Mutating a nanobody against an Asaia acetyltransferase

The target is the [ribosomal protein bS18]-alanine N-acetyltransferase from Asaia, and the binder is a 122-residue nanobody, numbered sequentially rather than by an antibody scheme. All structures and binding effects here are computed, and none has been measured.

Target sequence: MTALRIEPARPCHAAVCSAVHEACFPEAERWTRDAFHALLGTPGALGWLSLDGDQPRGLILVRQAGDEAEILTLGVHPACRRQGLARALLDHAVAFLAQRAVEALFLEVSTTNGAALALYACCGFRSCGLRKRYYPDGSDAQVLRHDLTSVIL

Starting design: QVQLVESGGGLVQPGGSLRLSCAASGFTFSNYIVGWYRQAPGKQRELVARFNPFGGTYYADSVKGRFTISGDNAKNTVYLQMNSLKPEDTAVYYCNAPPFGVLALLREEDYWGQGTQVTVSS

The two are predicted to dock like this:
Amino acid sequence: MTALRIEPARPCHAAVCSAVHEACFPEAERWTRDAFHALLGTPGALGWLSLDGDQPRGLILVRQAGDEAEILTLGVHPACRRQGLARALLDHAVAFLAQRAVEALFLEVSTTNGAALALYACCGFRSCGLRKRYYPDGSDAQVLRHDLTSVIL
Amino acid sequence: QVQLVESGGGLVQPGGSLRLSCAASGFTFSNYIVGWYRQAPGKQRELVARFNPFGGTYYADSVKGRFTISGDNAKNTVYLQMNSLKPEDTAVYYCNAPPFGVLALLREEDYWGQGTQVTVSS
Repeated sequence: MTALRIEPARPCHAAVCSAVHEACFPEAERWTRDAFHALLGTPGALGWLSLDGDQPRGLILVRQAGDEAEILTLGVHPACRRQGLARALLDHAVAFLAQRAVEALFLEVSTTNGAALALYACCGFRSCGLRKRYYPDGSDAQVLRHDLTSVIL
Repeated sequence: QVQLVESGGGLVQPGGSLRLSCAASGFTFSNYIVGWYRQAPGKQRELVARFNPFGGTYYADSVKGRFTISGDNAKNTVYLQMNSLKPEDTAVYYCNAPPFGVLALLREEDYWGQGTQVTVSS
């Protein structure tokens, strides 16, 4: 049984973050190493890596602005169990943000991404808006909100 | 005052080329997702190409290999180079620049240009 760990991502981890992101997303949606380095060094940016031993398997990146935050990306390596790692990363981020007095966590996701929608619904996210025809394939982006004021620390 | 101004449209023969420009005033593109959209008569507006601030670009399948989006930060301008134009590319082309991220979008306006007509006719 492999020990699963969640560790903070820092600017020095930009190459690792980029490699995980590349495994998770189509070429047109991938973020560069330099983008990760710059973003992780900005105020309000918070990132975590999911590790299987020494192997990075997942990534979540959020941005906090006052009492609100948003998920900028969440990815789990395709070879791994999706709901176990993605849920663990998400729960870790939610707990951390709740301790920092964040009241609401937002994200956007394609209305055609059924697996992601199911995950977020199970994690307490609810619909709060829609961006019509936002994605390249013509699909809408569902805007989701998780109220963190009810999270017990 | 925030404005996006498109230019470079016109009438061309099939197989021809045009370069569209989207110039911003009142803000800089560096923190924005900049996209080109088009709307043909009787059709919905569709995304053609998009520039994300983290280095990725997107192209609709119908234009891949023919269209290239690029930017010039010094001129605060984004371009759409359109090669090998076809009659089905006929549309009004719009530039759009929402801010990156949901939180910024909730607080800031989504900016659109007035559009520039592209007509490809044999």

The starting design engages mainly through CDR2 and CDR3. In CDR2, Phe54 lies against the target's Trp31, Ala35 and Leu39, while Arg50 hydrogen-bonds to the backbone of target Tyr134. Binder Leu47, Arg50 and Tyr58 gather around target Pro136. CDR3 lays Phe100, Val102, Leu103 and Leu106 across the target's strands, and its Arg107 forms a salt bridge with target Glu68.

The first step, L103H in CDR3, is predicted to be harmful. Leu103 rests against the target's Glu68, Ala69, Glu70 and Phe106, with a backbone hydrogen bond to Glu70. The histidine variant cannot be placed reliably, so its contacts are unknown, but a flat, polar ring may fit this spot poorly.

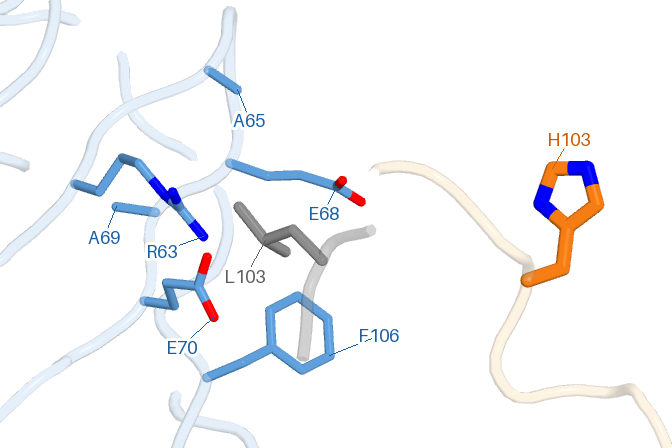
L103H laid onto the earlier pose near target Glu68, Glu70 and Phe106, with the old side chain gray, the new one orange and target residues blue. Only one of the repeated predictions is pictured each time, with dashes for its possible hydrogen bonds; some don't hold up in repeat predictions, and the text doesn't count them.

L106A, also in CDR3, underperforms the starting design in silico. The binder's Leu106 leans on the target's Phe106, which a methyl group is probably too short to reach. The model finds no dependable pose for the variant.

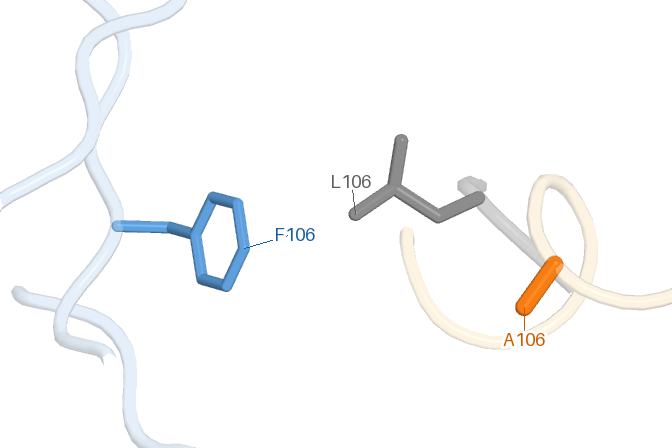
L106A laid onto the earlier pose beside target Phe106.

With L103I, predicted affinity is lower, and the binder's placement is again uncertain. Isoleucine matches leucine in size and hydrophobicity but branches closer to the backbone. Together with the histidine result, this suggests that the surface around target Glu70 and Phe106 selects for leucine's shape.

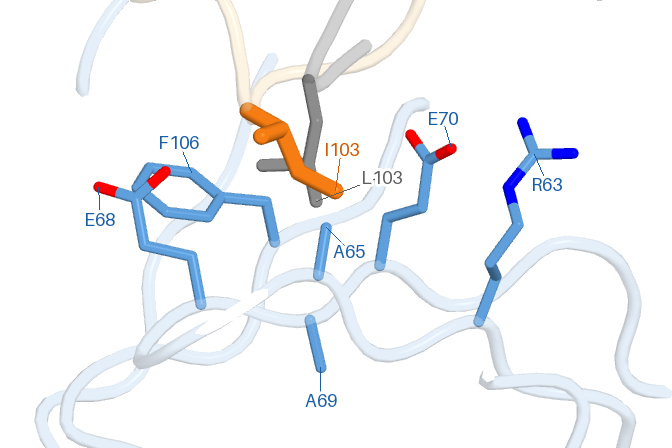
L103I with target Arg63, Ala65, Glu68, Ala69, Glu70 and Phe106.

L106R comes out ahead in the prediction and becomes the best design so far. The position trades its contact with target Phe106 for a salt bridge to Glu68, which binder Arg107 gives up in this model. Binder Thr57 also gains a backbone hydrogen bond with target Ala28. Arginine plausibly suits the spot because it is long, like leucine, and carries a positive charge to an acidic neighbor.

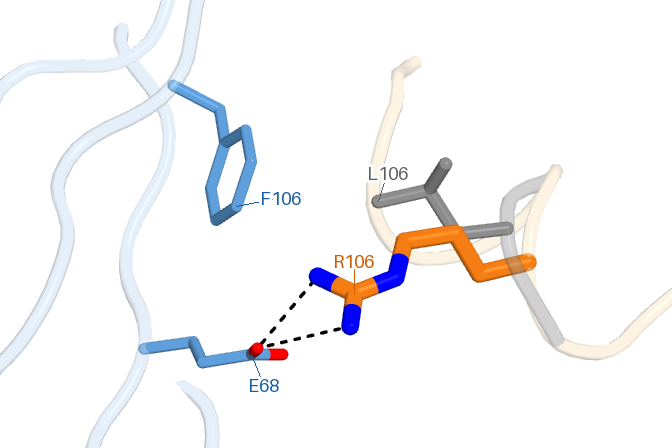
L106R with target Glu68 and Phe106.

Next, R106N is predicted to bind much more weakly than the best design so far. Asparagine cannot form the salt bridge to target Glu68, and no trustworthy pose emerges. Both short residues tried here trail both long ones, so reach appears to matter. Arginine stays.

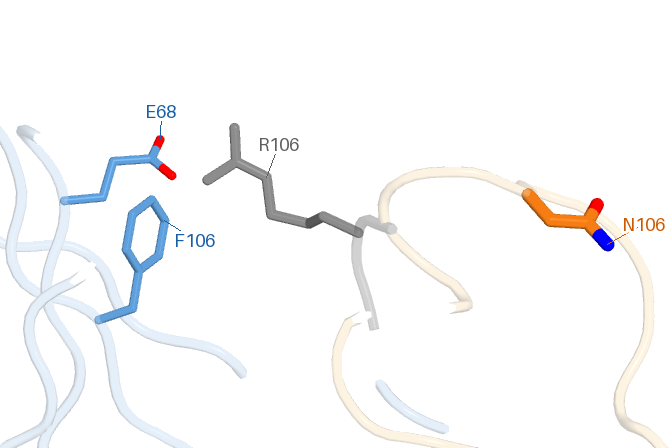
R106N laid onto the earlier pose near target Glu68 and Phe106.

G55D, in CDR2, falls far behind in the prediction. Gly55 only grazes the target's Arg30 and Thr32, yet with aspartate the model cannot settle on a placement. The new side chain may crowd the target loop, or the CDR2 turn may need backbone angles that favor glycine.

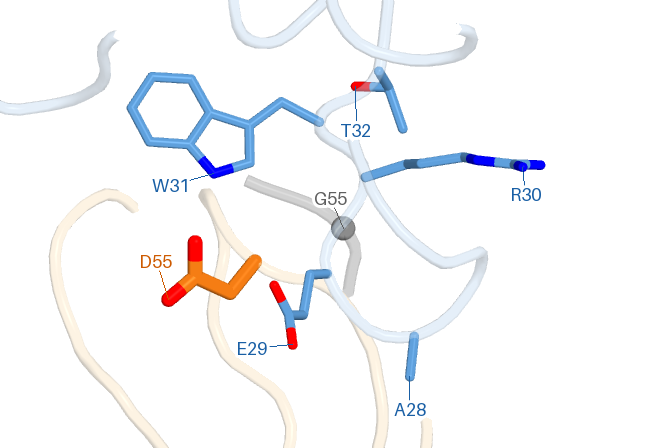
G55D laid onto the earlier pose beside the target stretch from Ala28 to Thr32.

In CDR1, I33V is predicted to be harmless, though no improvement, and is not kept. Ile33 sits against target Tyr134, while the smaller valine just brushes it. Binder Pro98 moves into contact with that ring, perhaps making up the difference.

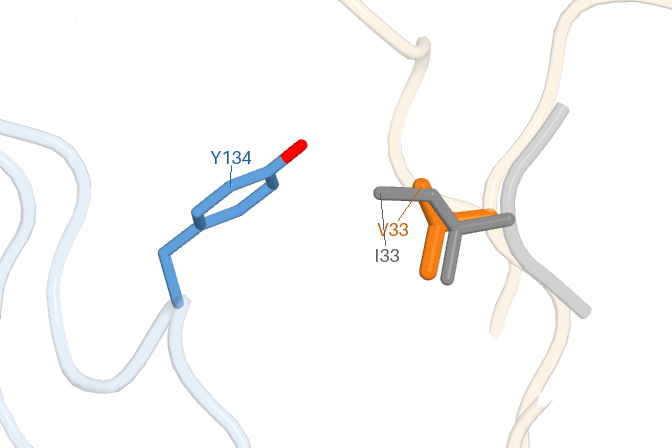
I33V beside target Tyr134.

I33N outperforms the best design so far in silico and is carried forward with Arg106. A hydrogen bond to target Tyr134 replaces the nonpolar contact. Since trimming to valine changes little, the gain probably comes from giving the tyrosine a polar partner.

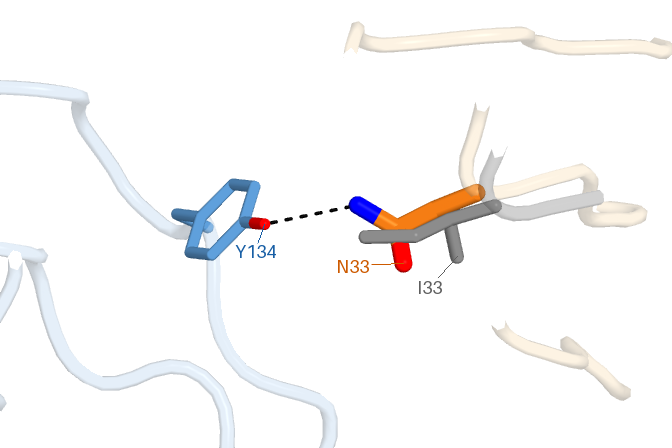
I33N beside target Tyr134.

Predicted affinity is far lower with R50L, in CDR2. Leucine keeps the contact with target Pro136, but its side chain cannot donate arginine's hydrogen bond to the Tyr134 backbone. The bond from binder Asn33 to Tyr134 disappears too, suggesting that Arg50 helps hold this target loop in position against the binder.

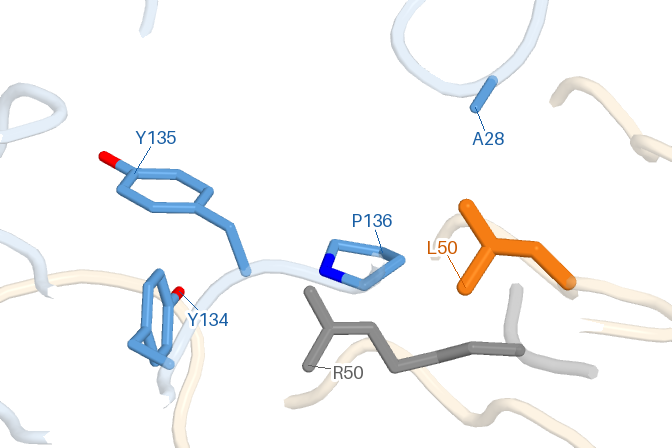
R50L with target Ala28, Tyr134, Tyr135 and Pro136.

T57P is predicted to be harmful. In the best design so far, this CDR2 threonine lightly touches target Glu27 and Ala28, whereas proline makes no consistent contact. Neighboring Gly56 loses its backbone hydrogen bond with target Arg30, although binder Arg106 gains contact with target Phe106. Proline's rigid ring and missing amide hydrogen may upset the backbone pairing here.

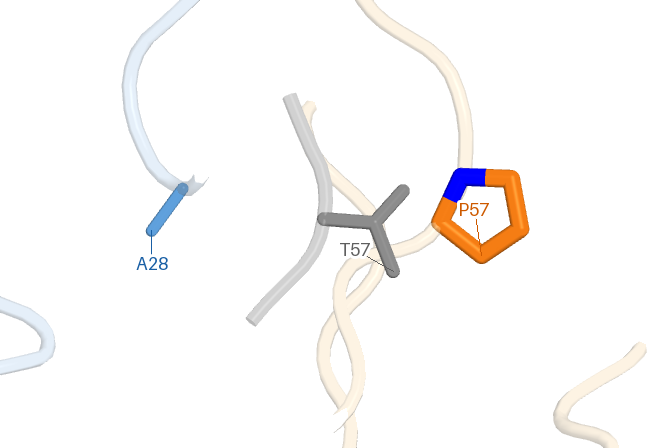
T57P near target Ala28.

Back in CDR3, F100Q underperforms in silico. Phe100 presses against target Leu72, while glutamine only skims target Arg63 and Tyr134. The likely cost is the loss of a hydrophobic contact that a flexible, polar side chain cannot replace.

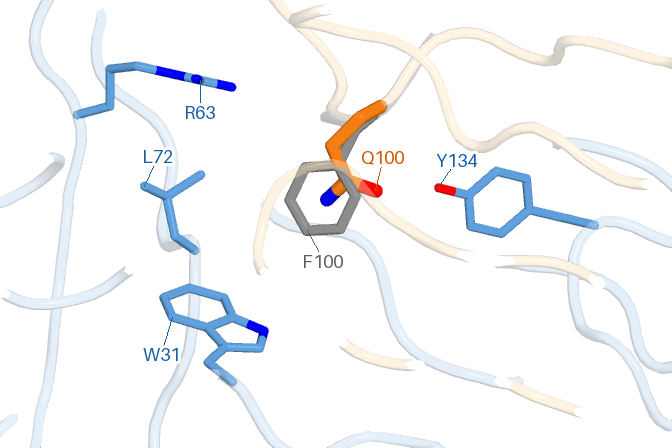
F100Q among target Trp31, Arg63, Leu72 and Tyr134.

G56A is predicted to bind more tightly and joins Asn33 and Arg106 in the best design so far. Alanine nestles against target Glu29, while glycine's backbone hydrogen bond with Arg30 is no longer seen, nor is a contact between binder Tyr58 and target Ala28. These exchanges do not clearly explain the gain, though a methyl group could fill a small gap or steady CDR2.

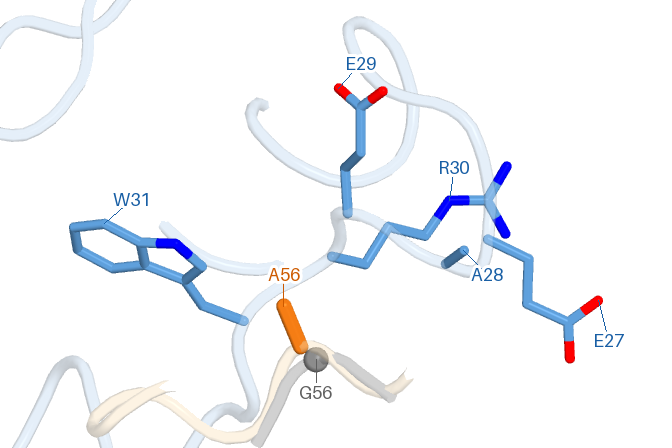
G56A beside the target stretch from Glu27 to Trp31.

L105Y, in CDR3, is predicted to be helpful and is also kept. Both leucine and tyrosine lie against target Arg131, but an aromatic ring offers a broader face and could interact favorably with the positive charge. Binder Arg106 also gains contact with target Phe106, which may contribute.

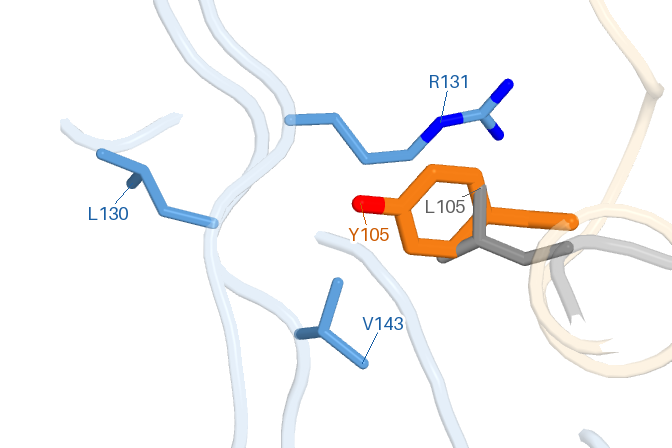
L105Y with target Leu130, Arg131 and Val143.

V102I comes out behind in the prediction. Val102 makes a backbone hydrogen bond to target Glu70 and fits among Phe106, Leu107, Glu108 and Val143. Isoleucine keeps the bond and most neighbors, but touches Glu70 in place of Leu107. Elsewhere, binder Asn31 and Gly101 gain hydrogen bonds to target Arg63 and Arg131 respectively, and binder Arg106 is no longer near the like-charged target Arg145. Those changes look favorable, so the cause is unclear; the extra carbon may shift CDR3 out of a snug fit.

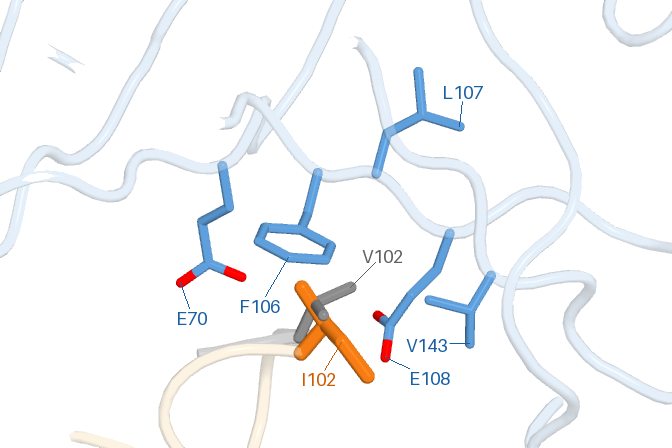
V102I among target Glu70, Phe106, Leu107, Glu108 and Val143.

With P99G, the design is predicted to bind more weakly. Glycine retains this CDR3 position's backbone hydrogen bond to target Arg131. Binder Asn31 and Phe100 gain hydrogen bonds to target Arg63, Phe100 picks up contact with Leu72, and Arg106 again parts from target Arg145. The contacts do not account for the loss, but proline may help by limiting the loop's flexibility.

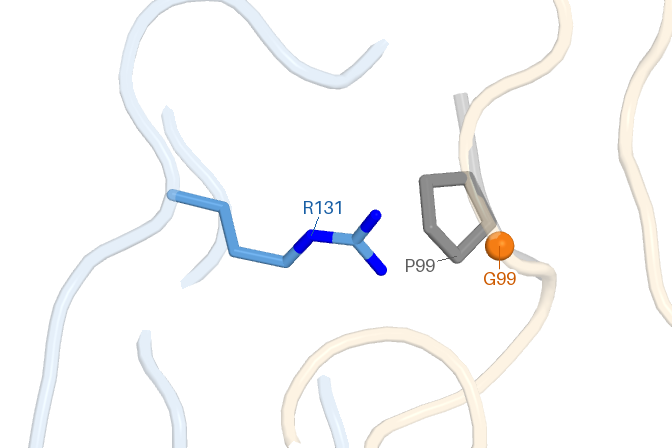
P99G near target Arg131.

N31D, in CDR1, leaves predicted affinity about the same and is not adopted. Asparagine and aspartate both make only glancing contact with target Arg63, apparently too little for the added negative charge to matter.

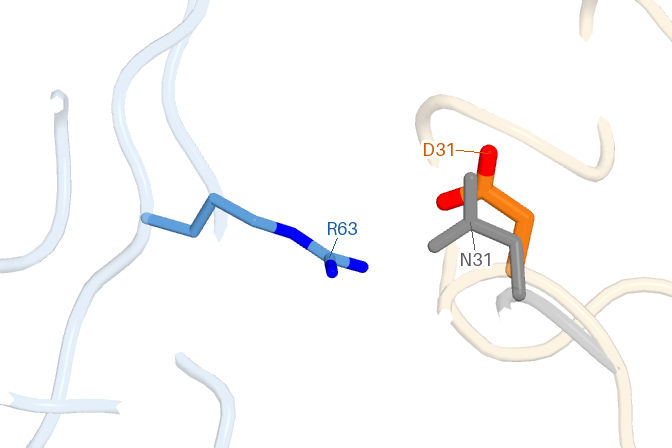
N31D near target Arg63.

The best design overall carries I33N+G56A+L105Y+L106R. It comes out far ahead of the starting design in the prediction, with a confidently modelled interface in which binder Arg106 and Arg107 both form salt bridges with target Glu68.

Final design: QVQLVESGGGLVQPGGSLRLSCAASGFTFSNYNVGWYRQAPGKQRELVARFNPFGATYYADSVKGRFTISGDNAKNTVYLQMNSLKPEDTAVYYCNAPPFGVLAYRREEDYWGQGTQVTVSS

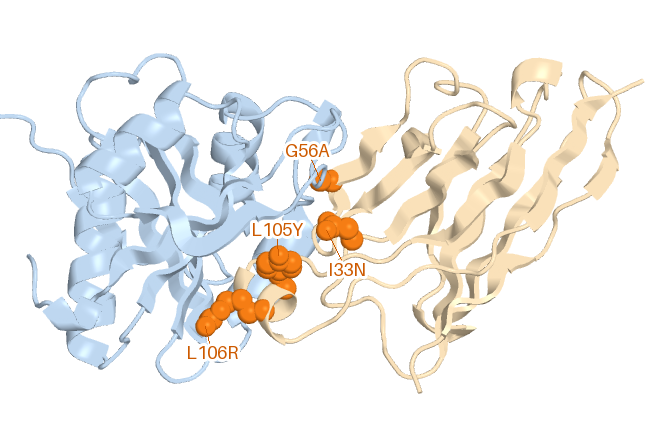
The whole final complex, with the target pale blue, the binder pale orange and the side chains that differ from the start as orange spheres.

Against the target's strands, the predictions favor a closely fitted CDR3, with Val102 and Leu103 hydrogen-bonding through their backbones to target Glu70. They also favor proline at binder position 99, a hydrophobic ring at 100, tyrosine at 105 against target Arg131, and a long, positive side chain at 106 for target Glu68. Around target Tyr134 and Pro136, they favor hydrogen bonds from the binder's Arg50 and Asn33. Along the target stretch from Ala28 to Thr32, they favor glycine at 55, alanine at 56 and a backbone free to pair at 57. Binder Phe54 covers target Trp31, Ala35 and Leu39 in both the starting and final models, though no mutation tests it.

The predictions argue against short side chains at binder position 106, aspartate at 55, proline at 57, glycine at 99, and the loss of Arg50 or the ring at 100. Even isoleucine is disfavored at 102 and 103, where this target appears to care about shape as well as hydrophobicity.